The starting design is a 94-residue helical minibinder set against a DUF167-domain-containing protein from Neocallimastigaceae.

The target sequence, which may be one domain of the protein: MAKNKGKASNAKANTKGNSKGKGNEKESNEIKKGPLQMLKDNTLRIQLQVKPNAQISQVVEYTDDYVGVQLSAPPKDGEANTECVKFMAEALGVKKSEVSLIGGMKSREKVIRVETSDIDGIEKRLKSLAI

The starting design: MSREEVAELLRELAEFLEEVGEARGRPGPYSASIAAQLARKRRRVLERRGFRDEELLRRLRRLEEDFERIAKNGTAEEFLRVRREAVEEFGRIQ

Modelled complex:
């Protein structure tokens, strides 16, 4: 059944429904701006929708729900995941070590973590790349 | 579009370009393609907002084309030279 438009609509029991994993609840006032979610500890999560097998890797859209990215790597899991982290680090102007894939290892709907305190700067850069 | 707004867009381009390829001290495999995308977006924003300075639009298109060429067959040194020239040109617009 798919009245939902993605896993989030069925994820009432999603793991983020309980945010105790954040620790300091008074300091865990999370800021969400569309596909971006700033958490405490200089952690920014970015929702991605990734299309492999493209002619060129690029940011293709910025929506309220996700950042669309196409990658030149083939759809084999390890290759697209590796390119996703490398490309996003370069696109965001951060070190590769500051970017990690934290969700969607076998899915086109991926989540990356970026070590940054600057959600507004990341938003501005992604919007300046999107077609 | 006001003259001040155009200058801010170009200064932002220079700021973003200056950061491309710097996070690990050298250009990476996507640096030139990303730089081309930054230049293309600025040209498209200006065009969409009715900006009609053909000389500036041609410069932005040439910059985009230079980065695309470097992405296909260029070197890190070529990337850094073209990036430096663009940063100097657009970073001082007032």
């Amino acid at each position: 059944m798919a009245k939902n438009k993605g896993k989030a609509s069925n994820a009432k029991a999603n793991t983020k429904g309980n945010s105790k994993g954040k620790g300091n609840e008074k300091e865990s006032n999370e800021i969400k701006k569309g596909p971006l979610q700033m958490l405490k500890d200089n952690t920014l999560r970015i929702q991605l929708q990734v299309k492999p097998n493209a002619q060129i890797s690029q940011v293709v859209e910025y929506t309220d729900d996700y950042v669309g990215v196409q990658l030149s790597a083939p759809p084999k899991d390890g290759e697209a995941n590796t390119e996703c982290v490398k490309f996003m680090a370069e696109a965001l102007g951060v070190k590769k070590s500051e970017v990690s894939l934290i969700g969607g290892m076998k899915s086109r709907e991926k989540v990356i973590r970026v070590e940054t305190s600057d959600i507004d700067g990341i938003e501005k850069r992604l919007k300046s790349l999107a077609i | 579009m006001s003259r001040e707004e155009v200058a801010e867009l170009l200064r932002e381009l220079a700021e973003f370009l200056e950061e491309v390829g710097e996070a690990r001290g050298r250009p990476g495999p996507y640096s030139a393609s990303i730089a081309a995308q930054l230049a293309r977006k600025r040209r498209r924003v200006l065009e969409r907002r009715g900006f009609r300075d053909e000389e500036l639009l041609r410069r932005l298109r040439r910059l985009e084309e230079d980065f695309e060429r470097i992405a296909k067959n260029g070197t890190a040194e070529e990337f850094l030279r073209v990036r430096r020239e663009a940063v100097e040109e657009f970073g001082r617009i007032q």

All structures and outcomes here come from a structural model, so they are likely but untested predictions.

The binder's second helix spans the site. Its Y30 lies against target S57, E83, K86, F87 and E90, hydrogen bonding to E83 and, through its own backbone, to E90. Binder S31 also bonds to E90, while I34 rests on target F87, E90 and A91. Further along, binder Q37 reaches target S57 and Q58, L38 meets S128 and L129, and K41 bonds to the backbone of K127 and A130.

On the first helix, binder E12 and E19 form salt bridges with target K124 and R125, and F16 leans on K124, R125 and S128. In the loop between the helices, binder A23 touches target V94 and K95.

What does Y30L do in the binder's second helix? Predicted affinity decreases. Leucine still meets target K86, F87 and E90, but loses S57 and the hydrogen bonds to E83 and E90. Binder G21 and A23 pick up contacts with E90 as those of S31 and I34 weaken. Shorter than tyrosine and without its hydroxyl, leucine probably cannot fill the same space.

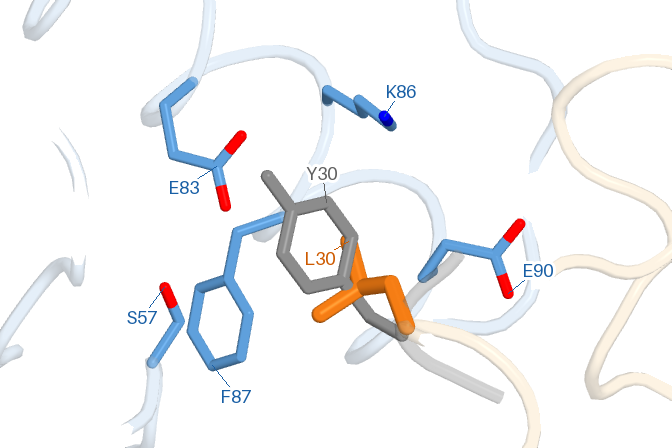
Y30L beside target S57, E83, K86, F87 and E90, with the old side chain in gray, the new in orange and the target in blue. In every panel, a dashed line is a polar contact in that particular model; a bond that most other predictions lack is treated as absent in the text.

How does R44E, further along that helix, fare? The calculation rates it about level with the start, which is kept. Arginine only grazes target I131, and glutamate makes no lasting contact. A position so peripheral apparently tolerates a reversal of charge.

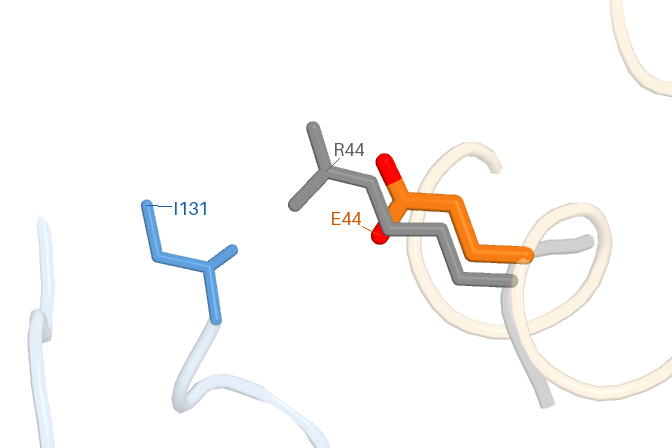
R44E near target I131.

What happens with Y30E? Predicted affinity decreases sharply. The model cannot place this binder with confidence, so there are no new contacts to read. Removing the ring and putting a negative charge near target E83 and E90 is a plausible cause.

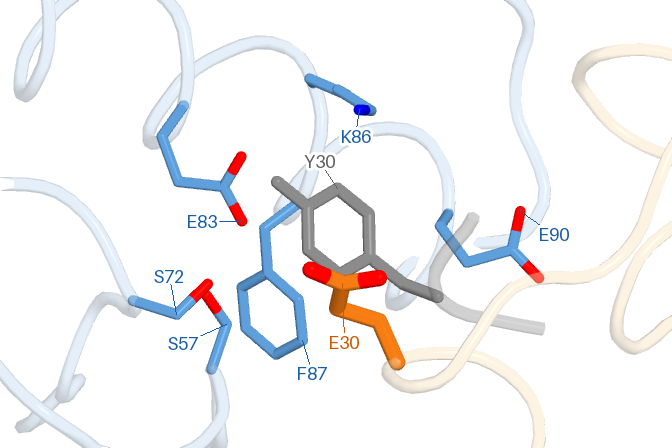
Y30E with target S57, S72, E83, K86, F87 and E90.

What about S33L, also in the second helix? Predicted affinity increases, and this becomes the best design so far. Serine brushes target I56 and S57, and leucine only brushes S57, so the contacts do not explain the gain. Leucine suits a helix better than serine and may steady this part of the binder.

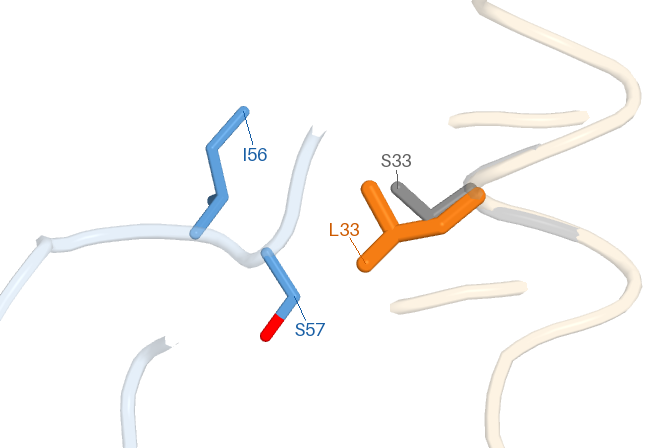
S33L near target I56 and S57.

How does Y30L behave with L33 in place? It is strongly disfavored by the calculation. Leucine again keeps target K86, F87 and E90 while giving up E83, and the backbones of binder residues 30 and 31 no longer bond to E90. A greasy side chain alone seems unable to replace tyrosine.

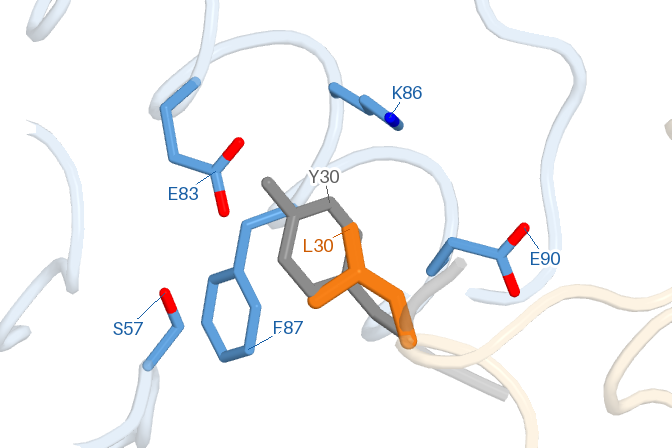
Y30L in the L33 design, with target S57, E83, K86, F87 and E90.

What follows from Y30P? There is a large decrease in predicted affinity. Proline leaves target E83, K86 and F87 and has only faint contact with E90. It lacks both the reach of tyrosine and the backbone NH needed to donate a hydrogen bond. Binder S31 loses its backbone bond to E90 too.

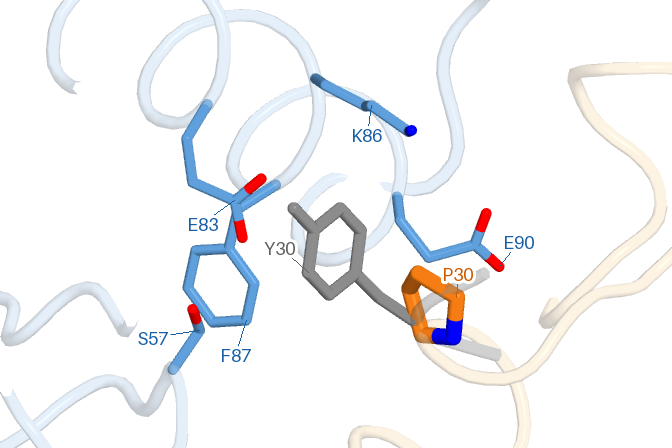
Y30P with target S57, E83, K86, F87 and E90.

And Y30E, now alongside L33? The calculation heavily disfavors it. Tyrosine's contacts with target E83, K86, F87 and E90 again give way to an uncertain placement of the binder. Whatever L33 contributes does not appear to offset an acid here.

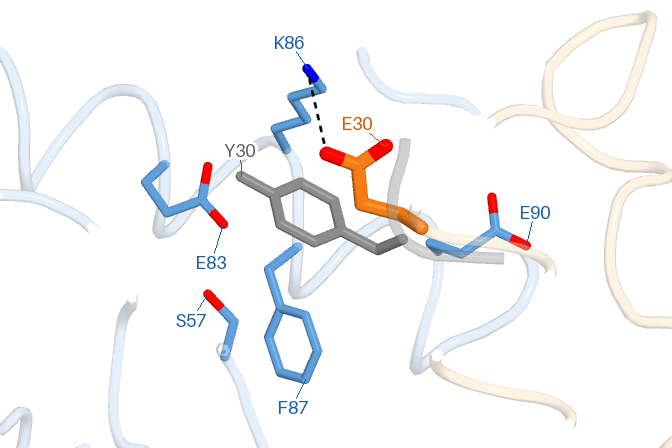
Y30E in the L33 design, with target S57, E83, K86, F87 and E90.

What is the effect of I34F, a turn along the helix? Predicted affinity decreases steeply. Phenylalanine retains target F87, E90 and A91 and adds L129. Elsewhere, however, binder F16 loses a backbone bond to target R125, A23 leaves K95, and Q37 releases the backbone of S57. The ring may be too bulky, disturbing the wider fit even as it touches more of the target.

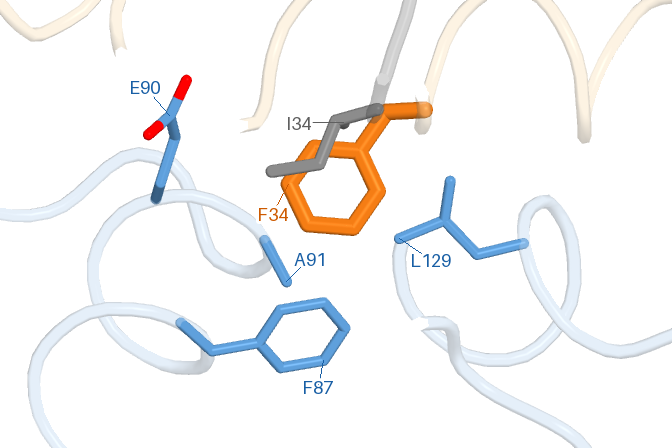
I34F against target F87, E90, A91 and L129.

How is Q37E received? It is strongly disfavored by the calculation. Glutamate stays against target Q58 but loses the bond to the backbone of S57, and binder K41 shifts from target K127 and A130 toward L129 and I131. Glutamine's amide can donate a hydrogen bond to a backbone carbonyl and the similarly shaped carboxylate cannot, which likely explains the loss.

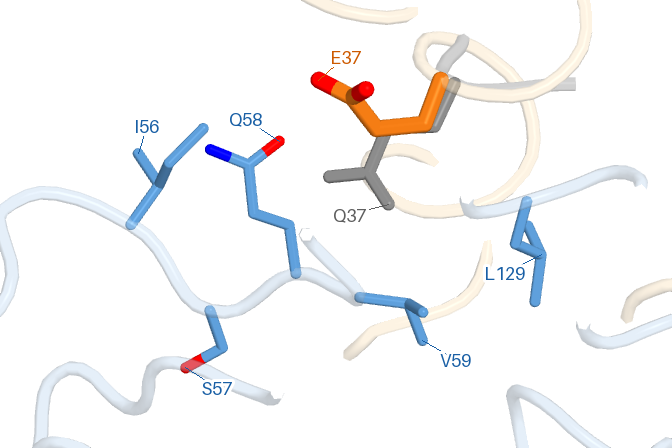
Q37E with target I56, S57, Q58, V59 and L129.

What does G28R do in the loop before the second helix? Predicted affinity decreases by a wide margin. Glycine lies just within reach of target E90, but arginine forms no stable contact, let alone a salt bridge. Binder A23 also comes away from target V94 and K95. The loop may need a backbone shape that glycine adopts more easily.

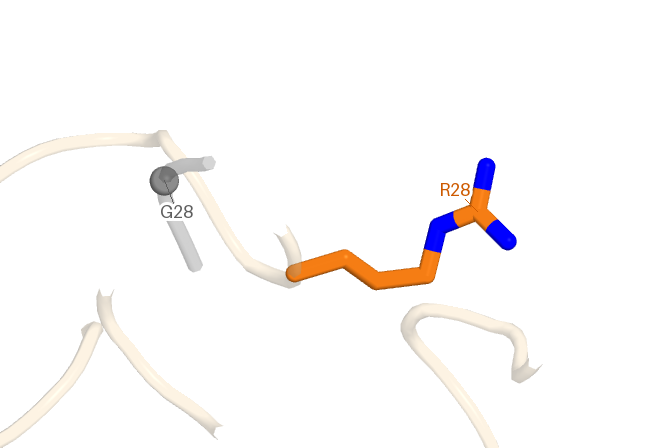
G28R, with the old binder laid onto the new pose and no target residue close enough to draw.

Where does K41N, in the second helix, leave the design? Predicted affinity is about the same, and the change is not carried forward. Like lysine, asparagine bonds to the backbone of target K127 and A130 and sits against S128. Neighboring binder R40 and R42 add bonds to target Q58 and S128, with no net benefit. Hydrogen bonding seems to matter more than charge at this position.

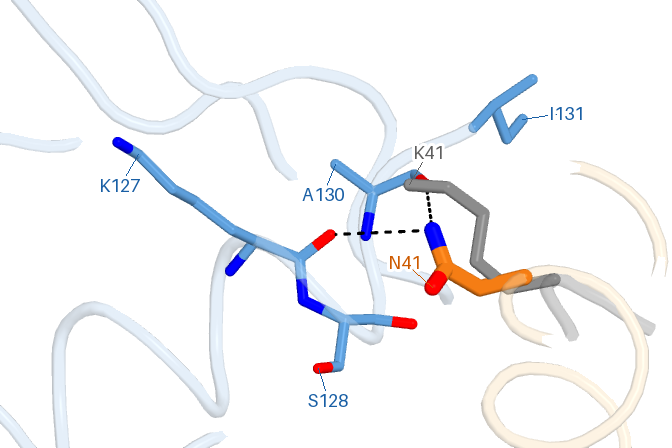
K41N with target K127, S128, A130 and I131.

What comes of Y30K? The calculation disfavors it by a large margin. Lysine forms a salt bridge with target E83 and touches E90, but gives up K86, F87 and the backbone bond to E90. A well-matched charge on a thin, flexible chain is apparently a poor trade for the broad face of the ring.

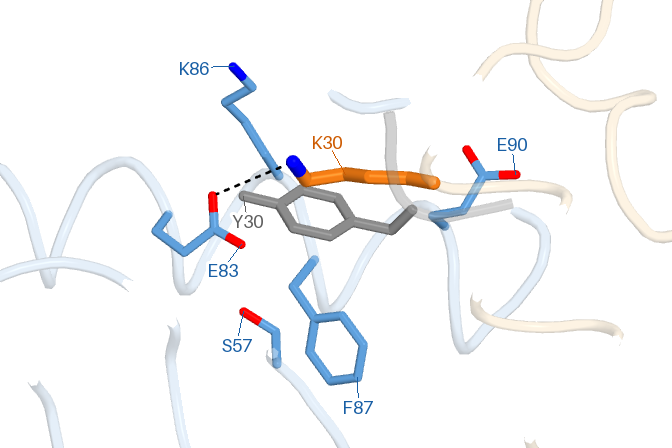
Y30K with target S57, E83, K86, F87 and E90.

How does L33M compare with the best design so far? Predicted affinity decreases. Methionine settles against target I56 in place of leucine's light touch on S57, while binder Q37 and F16 lose their bonds to target S57 and R125. The longer chain may unsettle Q37, a turn away, costing more than the new contact provides.

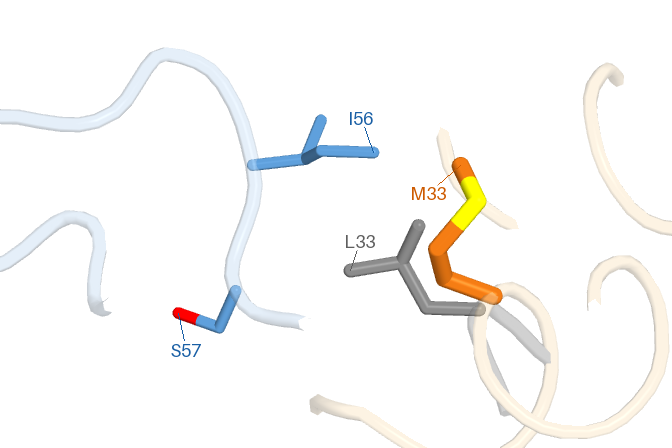
L33M near target I56 and S57.

What about E19R, on the first helix? The calculation sees little difference, so E19 stays. The salt bridge with target R125 is replaced by two positive charges close together, but the new arginine bonds to the backbone of target G93. Binder A23 also leaves target V94, and Y30 loses its bond to E83. The G93 bond may compensate, or these polar contacts may individually be worth little.

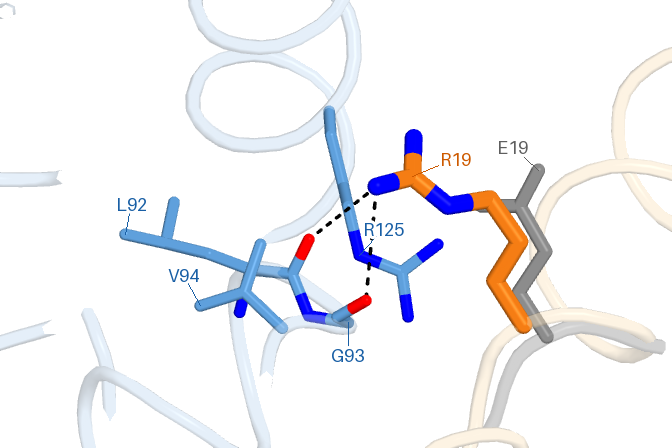
E19R with target L92, G93, V94 and R125.

What happens when the change is I34N? A large decrease in predicted affinity results. Asparagine keeps only target A91, losing F87 and E90, and binder Q37 moves its bond from the backbone of target S57 to that of V59. A small polar group probably covers this nonpolar patch poorly. Taken with I34F, this suggests that both size and hydrophobic character matter.

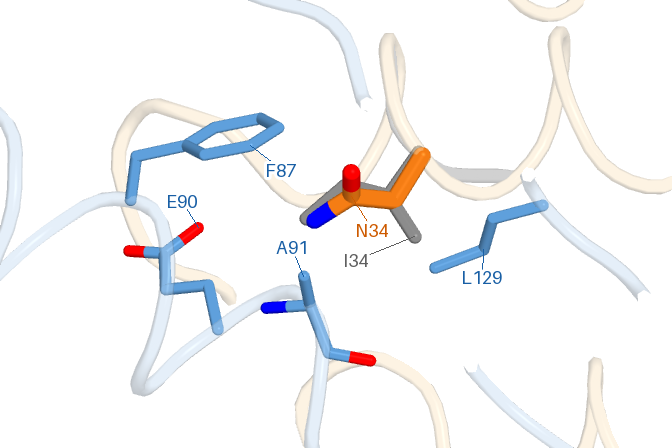
I34N with target F87, E90, A91 and L129.

How does E54R, on the third helix, turn out? Predicted affinity is essentially unchanged, and the change is not kept. Neither side chain holds a contact with the target, which fits the result. Binder F16 loses its backbone bond to target R125 at no evident cost.

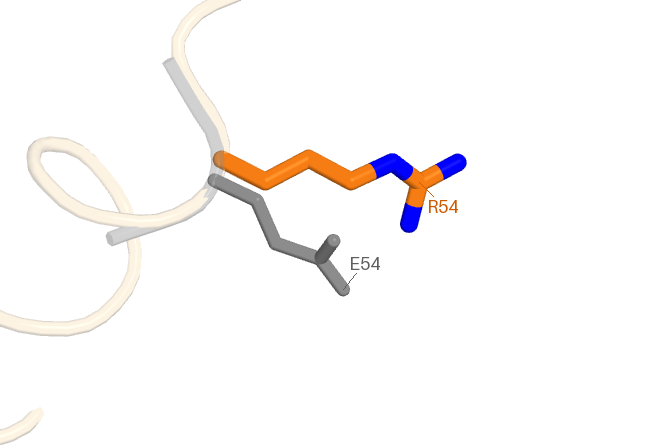
E54R, with no target residue close enough to draw.

What does R24E do in the loop between the first two helices? It is favored by the calculation and joins L33 in the best design so far. Arginine only skims target E90, whereas glutamate lies against K95 and hydrogen bonds to the backbone of K96. An acid plausibly suits this lysine-bearing stretch better than another positive charge, although no salt bridge is seen. The gain comes despite the loss of binder F16's backbone bond to target R125.

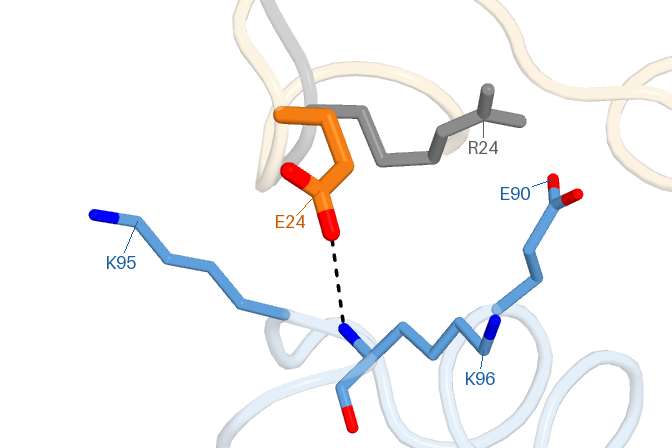
R24E with target E90, K95 and K96.

How does Y30D fare in this background? Predicted affinity decreases greatly. Aspartate forms a salt bridge with target K86 and touches E90, but it sits near the like charge of E83 and leaves F87 behind. The backbone bonds from binder residues 30 and 31 to E90 disappear. As with lysine, an ion pair seems no substitute for the ring.

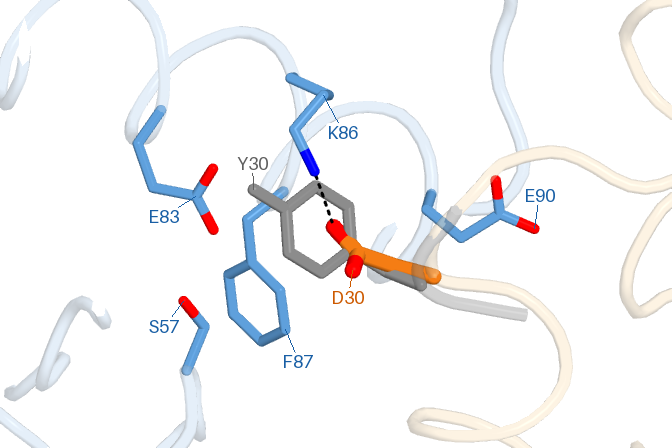
Y30D with target S57, E83, K86, F87 and E90.

And what of S31Y, next door? It is heavily disfavored by the calculation. Tyrosine keeps the backbone bond to target E90 and rests against that residue, but serine's side-chain bond to it is gone. New contacts from binder F16, P29 and Y30 do not make up for it. Serine's short hydroxyl is probably well placed for the carboxylate, while tyrosine's lies too far out.

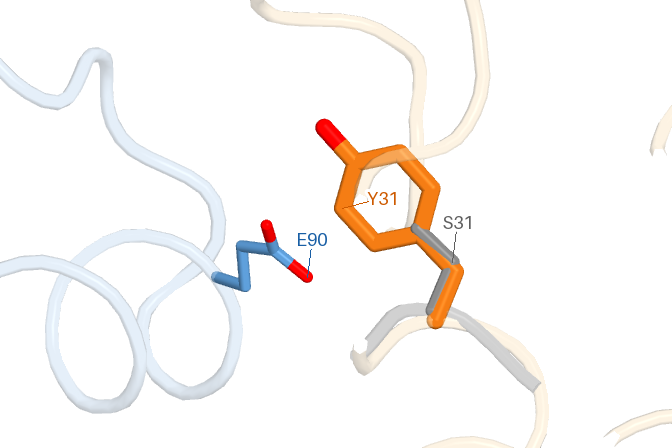
S31Y beside target E90.

The best design overall carries S33L and R24E. Its predicted affinity is far higher than that of the start, and the model is confident in its interface.

The final design: MSREEVAELLRELAEFLEEVGEAEGRPGPYSALIAAQLARKRRRVLERRGFRDEELLRRLRRLEEDFERIAKNGTAEEFLRVRREAVEEFGRIQ

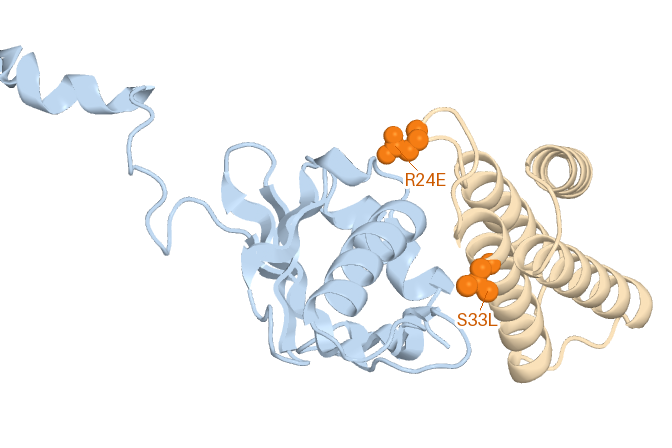
The whole final complex, with the target in pale blue, the binder in pale orange and the side chains changed by R24E and S33L as orange spheres.

The predictions favor a binder whose second helix fits closely over target E83, K86, F87, E90 and A91. That calls for tyrosine at binder position 30, a small hydrogen-bonding serine at 31 and a medium-sized hydrophobic isoleucine at 34. Glutamine at 37 supplies a donor for the backbone of target S57, and leucine is preferred to serine or methionine at 33. In the loop, the predictions favor glycine at 28 and glutamate at 24, facing target K95 and K96.

Binder position 41 accepts either lysine or asparagine as a partner for the target backbone, and positions 19, 44 and 54 tolerate charge reversal. Binder E12, F16, A23 and L38 also contact the target but were never varied. The calculation argues against charged, aliphatic or proline replacements at 30, a bulky ring at 31 or 34, a small polar group at 34, an acid at 37 and arginine at 28.